An aspartate exposed on a helix of the target, 4-oxalocrotonate tautomerase from Oceanospirillaceae, lay where the CDR1 and CDR3 loops of the starting nanobody converged. All structures and outcomes described here were predicted by computation, and none was measured.

Target sequence: MPVVIFTLPEGMADADGCRQLTQLACEAFARVMDAPSERIRAYVTQTGPHAAWTGGGLNNAAFYQFFVLNDRSSEIVAELHKTFCALLEDVIQADKSQIRGVCQRVHPDDWGIAGLAASSVRKAELSSRNCR

Starting nanobody, numbered sequentially rather than by an antibody scheme: QVQLQESGGGLVQAGGSLRLSCAASGTDFVLLIGGWYRQAPGKEREFVATINISGNTNYADSVKGRFTISRDNAKNTVYLQMNSLKPEDTAVYYCAVRVLLRTARFTREDYWGQGTQVTVSS

In silico complex, binder last:
């Protein structure tokens, strides 16, 4: 269920860099979330030439978006920001000062798992986390 | 916990070669970045070379073209091949690694070796 998407300018990572970034991101995401790794999705998308601009020049900045259910604590979200930033810096040498990312919190009714809502598929698990 | 084992230092004549090795061992870690630093007597520790998990390398200007850093990910080992050695390369060489510890929260940690002496005689 948790998903992370890295958006990278063309040339920032080669195929091996993308493979290692996505593999390590999945592993780290699963550990921080205390979730089965098979639930995690990690993707790299690359912008084409001249398809990205940072104010003042051509874009050499990495971006990430990650999606979690809306019951995850701010502490967990903060750890994920640190984690994805660190992976971009250490695995593909992204410039840390230029890295930006966002967390998208998703209501369980709005998250699809094999065509069903997470509120249905994960009902017992979500009730336990909400103390309900 | 990660332990570093450095080897390959010693005495060599100018123009010679040495290969330093740094093997990282322990449980549940990923070696993200490996590198070498050196400190000559009376001088500050200086950067020599780094290599990240993707194979990207960086070198100090003073060693470019003579030194090559490499890694074996299966062995968690970082190598420094030092060719065309000069007396000014004489120093204690330190391996340094950044790892991702596979704890419950995945923690980044830095570890340093004990250092190995390289002496280049003229």
């Amino acid at each position: 269920m948790p998903v992370v998407i890295f958006t990278l300018p063309e040339g920032m990572a080669d195929a091996d860099g993308c493979r290692q970034l996505t593999q390590l991101a999945c592993e780290a995401f699963a550990r921080v979330m205390d979730a089965p790794s098979e639930r995690i999705r990690a993707y790299v998308t690359q912008t084409g030439p001249h398809a990205a601009w940072t104010g003042g020049g051509l874009n050499n900045a990495a971006f990430y978006q990650f999606f979690v259910l809306n019951d995850r604590s701010s502490e967990i979200v903060a750890e994920l920001h640190k984690t994805f930033c660190a992976l971009l810096e250490d695995v593909i040498q992204a410039d840390k000062s230029q890295i930006r990312g966002v967390c998208q919190r998703v209501h369980p009714d709005d998250w699809g798992i094999a065509g069903l809502a997470a509120s249905s598929v994960r009902k017992a698990e979500l009730s336990s986390r909400n103390c309900r | 916990q990660v332990q570093l084992q450095e080897s390959g230092g010693g005495l060599v004549q100018a123009g010679g070669s040495l290969r330093l090795s740094c093997a990282a061992s322990g449980t549940d870690f990923v070696l993200l970045i490996g590198g070498w630093y050196r400190q000559a007597p009376g001088k500050e520790r200086e950067f020599v070379a780094t290599i990240n998990i993707s194979g990207n390398t960086n070198y100090a200007d003073s060693v470019k073209g003579r030194f090559t850093i490499s890694r074996d990910n299966a062995k968690n080992t970082v190598y420094l091949q030092m060719n065309s050695l000069k007396p000014e390369d004489t120093a204690v060489y330190y391996c340094a690694v950044r790892v991702l510890l596979r704890t419950a929260r995945f923690t980044r940690e830095d570890y340093w070796g004990q250092g190995t002496q390289v002496t280049v005689s003229s």

That aspartate, Asp90, belonged to a largely helical site that combined charged residues (Glu27, Arg31, Glu75, Glu79, Glu89) with nonpolar ones (Leu24, Ala86, Leu87, Val91). Each mutant was built on the current lead, initially the starting design, and mutations were always in the binder.

The first mutant changed alanine 104 to tryptophan in CDR3, where the alanine had grazed target Arg31 and Val32. In terms of predicted binding, this was neither a gain nor a loss, and it was not kept. The indole was just as loosely engaged, although binder Arg105 gained a salt bridge to target Glu75 and binder Arg108 settled against target Asp90.

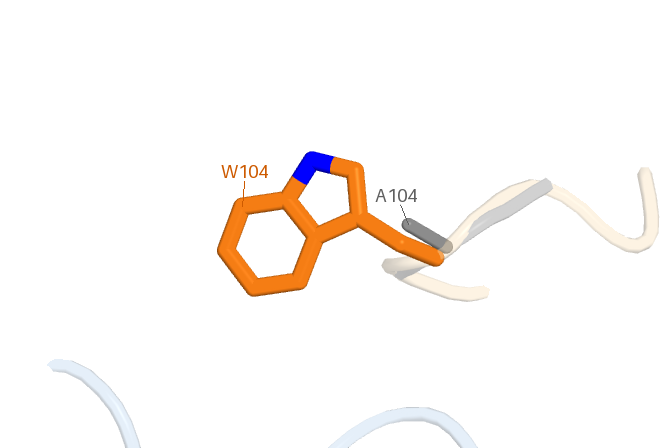
Alanine 104 to tryptophan, with the old side chain gray and the new one orange; target residues, blue in these close-ups, are too distant to appear here. Throughout, dashed lines are the polar contacts of just the one model drawn; some don't hold up in repeat predictions, and the text doesn't count them.

Also in CDR3, leucine 100 to phenylalanine replaced a residue that only brushed target Leu87. With this mutation, the binder was expected to outbind the current lead, and it took over that role. The ring packed against target Ala86 and Leu87, probably covering nonpolar surface that leucine could not reach.

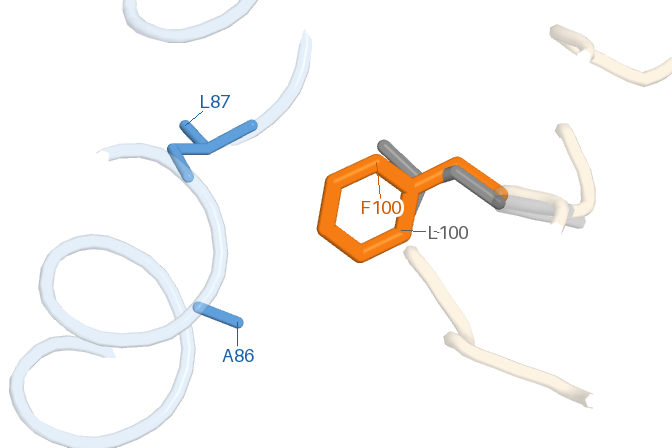
Leucine 100 to phenylalanine, beside target Ala86 and Leu87.

Phenylalanine 100 to isoleucine then exchanged that ring on target Ala86 and Leu87 for a branched chain. The computed verdict was detrimental, and phenylalanine stayed. Isoleucine scarcely reached Leu87, and a new salt bridge from binder Asp28 to target Arg31 did not compensate. Hydrophobicity alone seemed insufficient without the ring's reach.

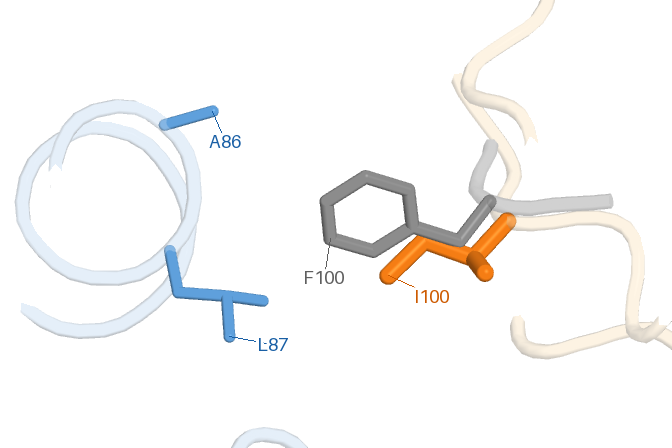
Phenylalanine 100 to isoleucine, beside target Ala86 and Leu87.

In CDR2, serine 54 to tyrosine altered a residue hydrogen-bonded to the backbone of target Val91. For predicted binding, this was a long step backward. Tyrosine lay against target Gly17, Val91 and Ile92, but the hydrogen bond was gone and binder Asn56 no longer packed on target Gln93. The ring may have been too bulky for the loop to sit as before.

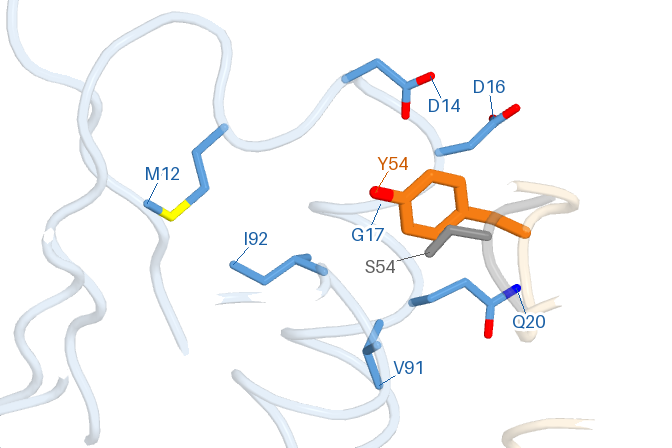
Serine 54 to tyrosine, among target residues including Gly17, Val91 and Ile92.

Leucine 32 to phenylalanine in CDR1 was paired with isoleucine 53 to valine in CDR2. The leucine had rested on target Asp90, and the isoleucine on target Gln20 and Val91. Carrying both, the binder was predicted to fall far short of the current lead. No reliable bound arrangement emerged, so crowding at one position could not be distinguished from lost packing at the other.

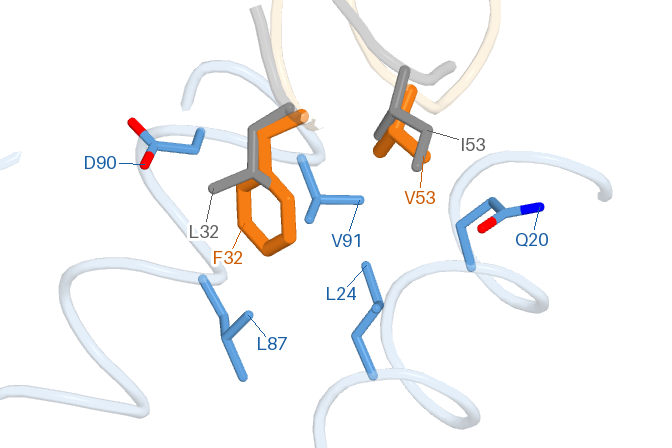
Leucine 32 to phenylalanine and isoleucine 53 to valine, near target Gln20, Asp90 and Val91.

Another mutant combined asparagine 58 to tyrosine with phenylalanine 106 to tryptophan. The CDR2 asparagine had skimmed target Gln93, while the CDR3 phenylalanine lay on target Glu27, Ala28 and Arg31. The prediction judged the pair detrimental. Tyrosine packed against Gln93 and hydrogen-bonded to it, and tryptophan kept the same partners, but binder Asn52 lost its bond to the target Val91 backbone. That loss may have mattered, though neither mutation could be singled out.

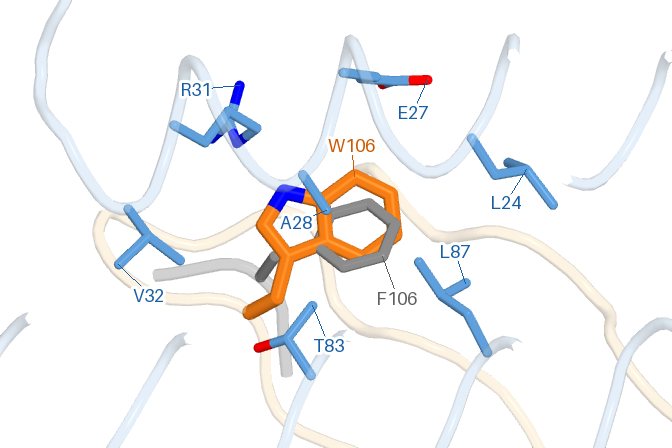
Phenylalanine 106 to tryptophan, against target Glu27, Ala28 and Arg31.

Isoleucine 53 to tyrosine enlarged the side chain resting on target Gln20 and Val91. In modelled binding, it was a step backward. Tyrosine additionally reached target Leu24, and binder Ser54 formed hydrogen bonds with Gln20, while binder Asn56 lost its packing on target Gln93. The contacts, mostly gains, did not readily explain the decline.

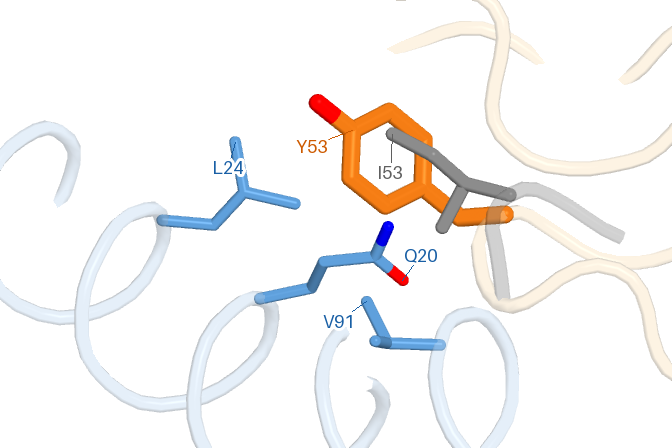
Isoleucine 53 to tyrosine, beside target Gln20, Leu24 and Val91.

Threonine 103 to asparagine was introduced together with alanine 104 to tryptophan, at CDR3 positions that both lightly touched target Arg31. With the pair included, the binder was predicted to outbind the current lead, and both were carried forward. Asn103 remained peripheral, but Trp104 formed a backbone-to-backbone hydrogen bond with target Val32, and binder Arg105 gained a salt bridge to target Glu79. Tryptophan alone had been neutral in the starting design, so the combination may have reshaped the loop.

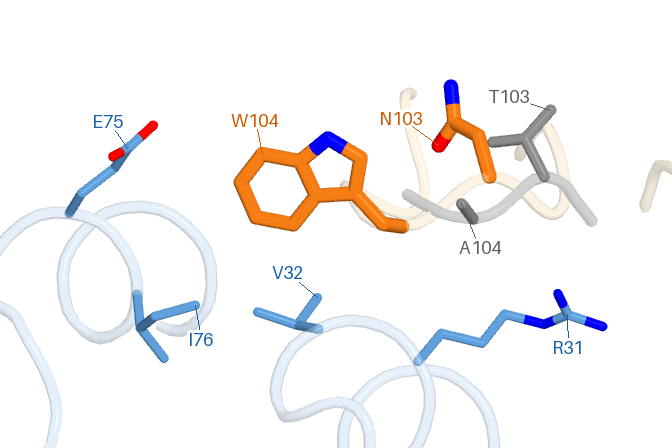
Threonine 103 to asparagine and alanine 104 to tryptophan, near target Arg31, Val32, Glu75 and Ile76.

Isoleucine 53 to asparagine accompanied arginine 105 to tyrosine. The isoleucine had packed on target Gln20 and Val91, and the arginine had formed salt bridges with target Glu75 and Glu79. The computed verdict was strongly detrimental. The model could not place the binder with confidence, plausibly because nonpolar packing and charge pairing were removed at once.

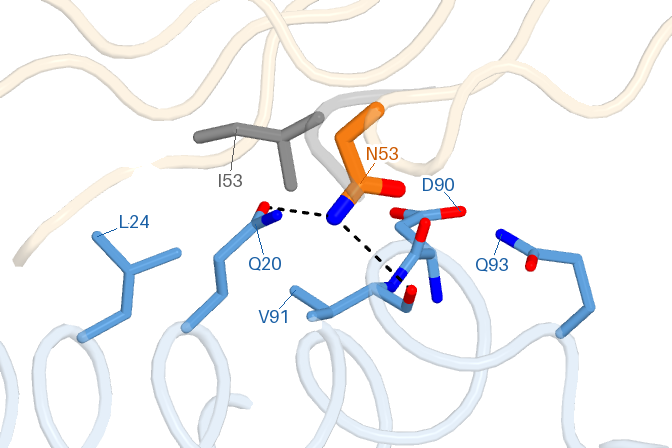
Isoleucine 53 to asparagine, near target Gln20, Leu24 and Val91.

Arginine 108 to isoleucine replaced a CDR3 residue that lay on target Ala86 and paired with Glu89 and Asp90, close to the like-charged Lys96. In terms of predicted binding, this was a major setback. No dependable complex was obtained. The salt bridges, which a short hydrocarbon cannot make, apparently outweighed any repulsion from the lysine.

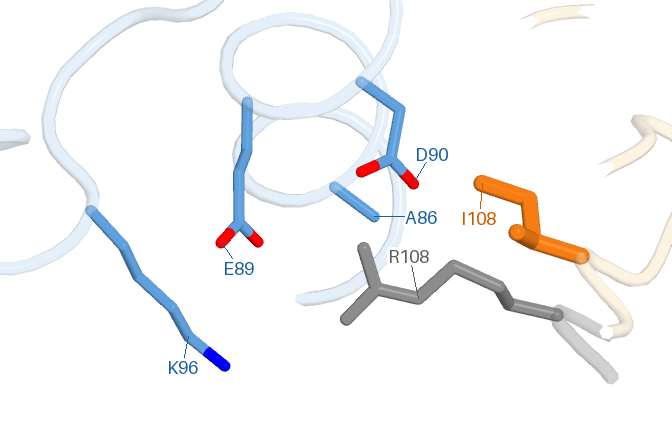
Arginine 108 to isoleucine, near target Ala86, Glu89, Asp90 and Lys96.

Asparagine 58 to glutamine came with arginine 98 to glutamine. The asparagine had only marginal contact with target Gln93, whereas the CDR3 arginine formed a salt bridge with target Asp90. With both present, the binder was expected to underperform the current lead badly. Its placement became uncertain, with the lost charge the likelier cause, although it was not tested alone.

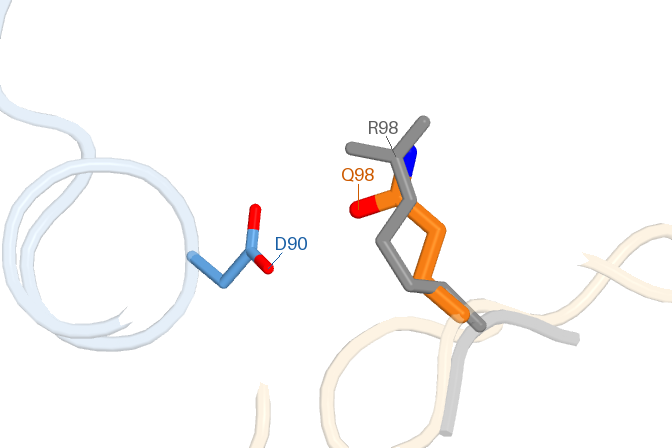
Arginine 98 to glutamine, beside target Asp90.

Serine 54 to lysine put a long, charged chain in place of the hydroxyl bonded to the target Val91 backbone. The prediction found it highly detrimental. Lysine merely brushed target Asp14, Gln20, Val91 and Gln93. Binder Asn52 traded its bond to Val91 for one to Gln93, while binder Ile33 and Ile53 lost their packing on target Asp90 and Gln20, respectively. As with tyrosine, a large residue seemed to dislodge its neighbours.

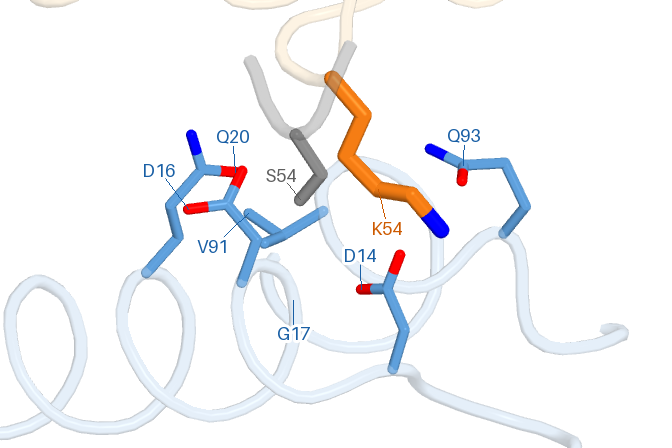
Serine 54 to lysine, among target residues including Asp14, Gln20, Val91 and Gln93.

Asparagine 52 to glycine and arginine 98 to serine shortened the residues that bonded to the target Val91 backbone and paired with target Asp90, respectively. For modelled binding, this was a large step backward. Glycine barely met target Gln93, and serine made no lasting contact. Binder Asn56 also lost its packing on Gln93, and binder Arg108 its salt bridge to target Glu89, suggesting that the surrounding interface had loosened.

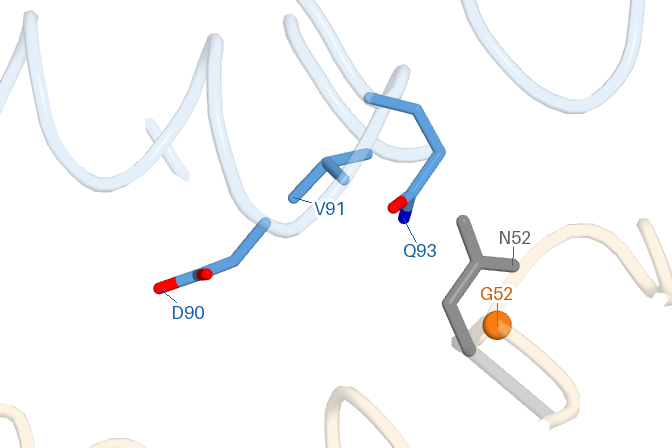
Asparagine 52 to glycine, near target Asp90, Val91 and Gln93.

Serine 54 to alanine removed just the hydroxyl that bonded to the target Val91 backbone. With alanine present, the binder was predicted to outbind the current lead, which it replaced. The methyl group lightly touched target Asp16, Gly17, Gln20 and Val91. Meanwhile, binder Asn52 gained a hydrogen bond to the target Asp90 backbone, binder Ile53 reached target Leu24, and binder Asn58 bonded to target Gln93. A very small side chain probably let CDR2 seat itself better, which was worth more than the serine's bond.

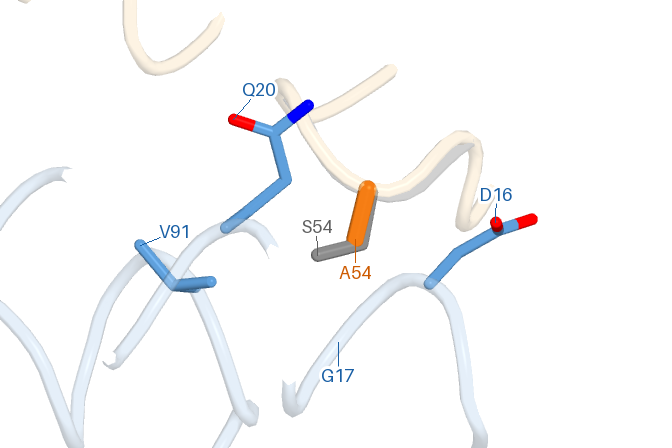
Serine 54 to alanine, beside target Asp16, Gly17, Gln20 and Val91.

Alanine 54 to serine was combined with tryptophan 104 to proline. The alanine had sat loosely by target Gly17 and its neighbours, while the tryptophan bonded through its backbone to target Val32 and packed on Glu75 and Glu79. The computed verdict was severely detrimental. Serine recovered its bond to target Val91, but the new hydrogen bonds of binder Asn52 and Asn58 disappeared. Proline, which has no backbone NH, only grazed target Arg31. Binder Asn103 bonded to that arginine, and binder Arg105 lost its salt bridge to target Glu75. Either mutation could have contributed.

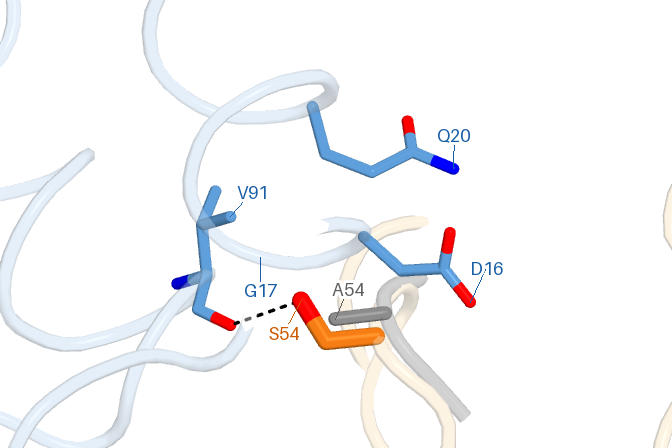
Alanine 54 to serine, beside target Asp16, Gly17, Gln20 and Val91.

Leucine 32 to valine was likewise paired with tryptophan 104 to proline. The leucine by then only skirted target Leu24, Asp90 and Val91, and the tryptophan engaged target Val32, Glu75 and Glu79. In predicted binding, the pair was neither a gain nor a loss, and the current lead stood. The new valine packed on Asp90, while proline had no stable contact. Binder Asn103 again bonded to target Arg31, and binder Arg105 exchanged its salt bridge to Glu75 for packing on target Val32. Proline was thus tolerable here, which pointed to serine in the preceding decline, unless valine was masking a cost.

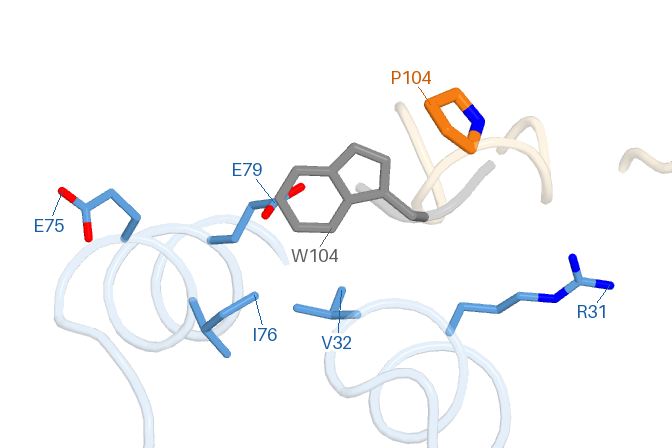
Tryptophan 104 to proline, near target Arg31, Val32, Glu75 and Glu79.

The best design overall carried serine 54 to alanine, leucine 100 to phenylalanine, threonine 103 to asparagine and alanine 104 to tryptophan. It was predicted to bind far better than the starting nanobody, with moderate confidence in the modelled interface.

Final sequence: QVQLQESGGGLVQAGGSLRLSCAASGTDFVLLIGGWYRQAPGKEREFVATINIAGNTNYADSVKGRFTISRDNAKNTVYLQMNSLKPEDTAVYYCAVRVFLRNWRFTREDYWGQGTQVTVSS

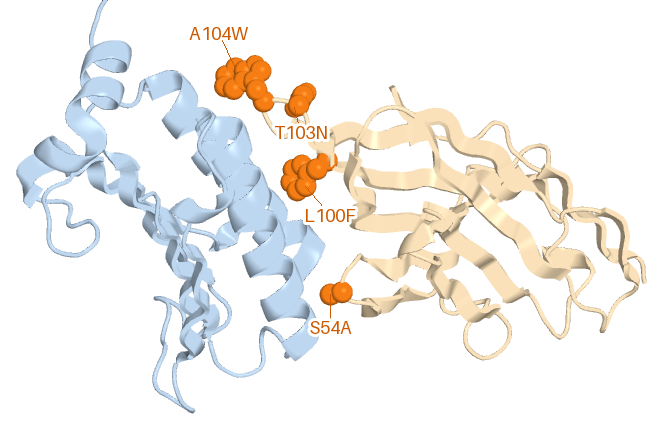
The final complex, with the target pale blue, the binder pale orange and the side chains that differ from the start as orange spheres.

Taken together, the predictions favored a binder that met this target's acidic residues with CDR3 arginines: Arg108 at Glu89 and Asp90 and, on the evidence of paired mutations, Arg98 at Asp90 and Arg105 at Glu75 and Glu79. Binder Arg102 and Phe106 held the stretch from target Glu27 to Arg31, though neither was varied alone. An aromatic ring at binder position 100 suited target Ala86 and Leu87, and Asn103 with Trp104 helped jointly, although the tryptophan appeared replaceable. In CDR2, the predictions preferred asparagine at 52 for the target backbone at Asp90 and Val91, isoleucine at 53 for target Gln20, Leu24 and Val91, and alanine at 54. They disfavored removing the arginines' charge, returning position 100 to an aliphatic residue, and adding bulk at 53 or 54, even when the larger side chain made new contacts.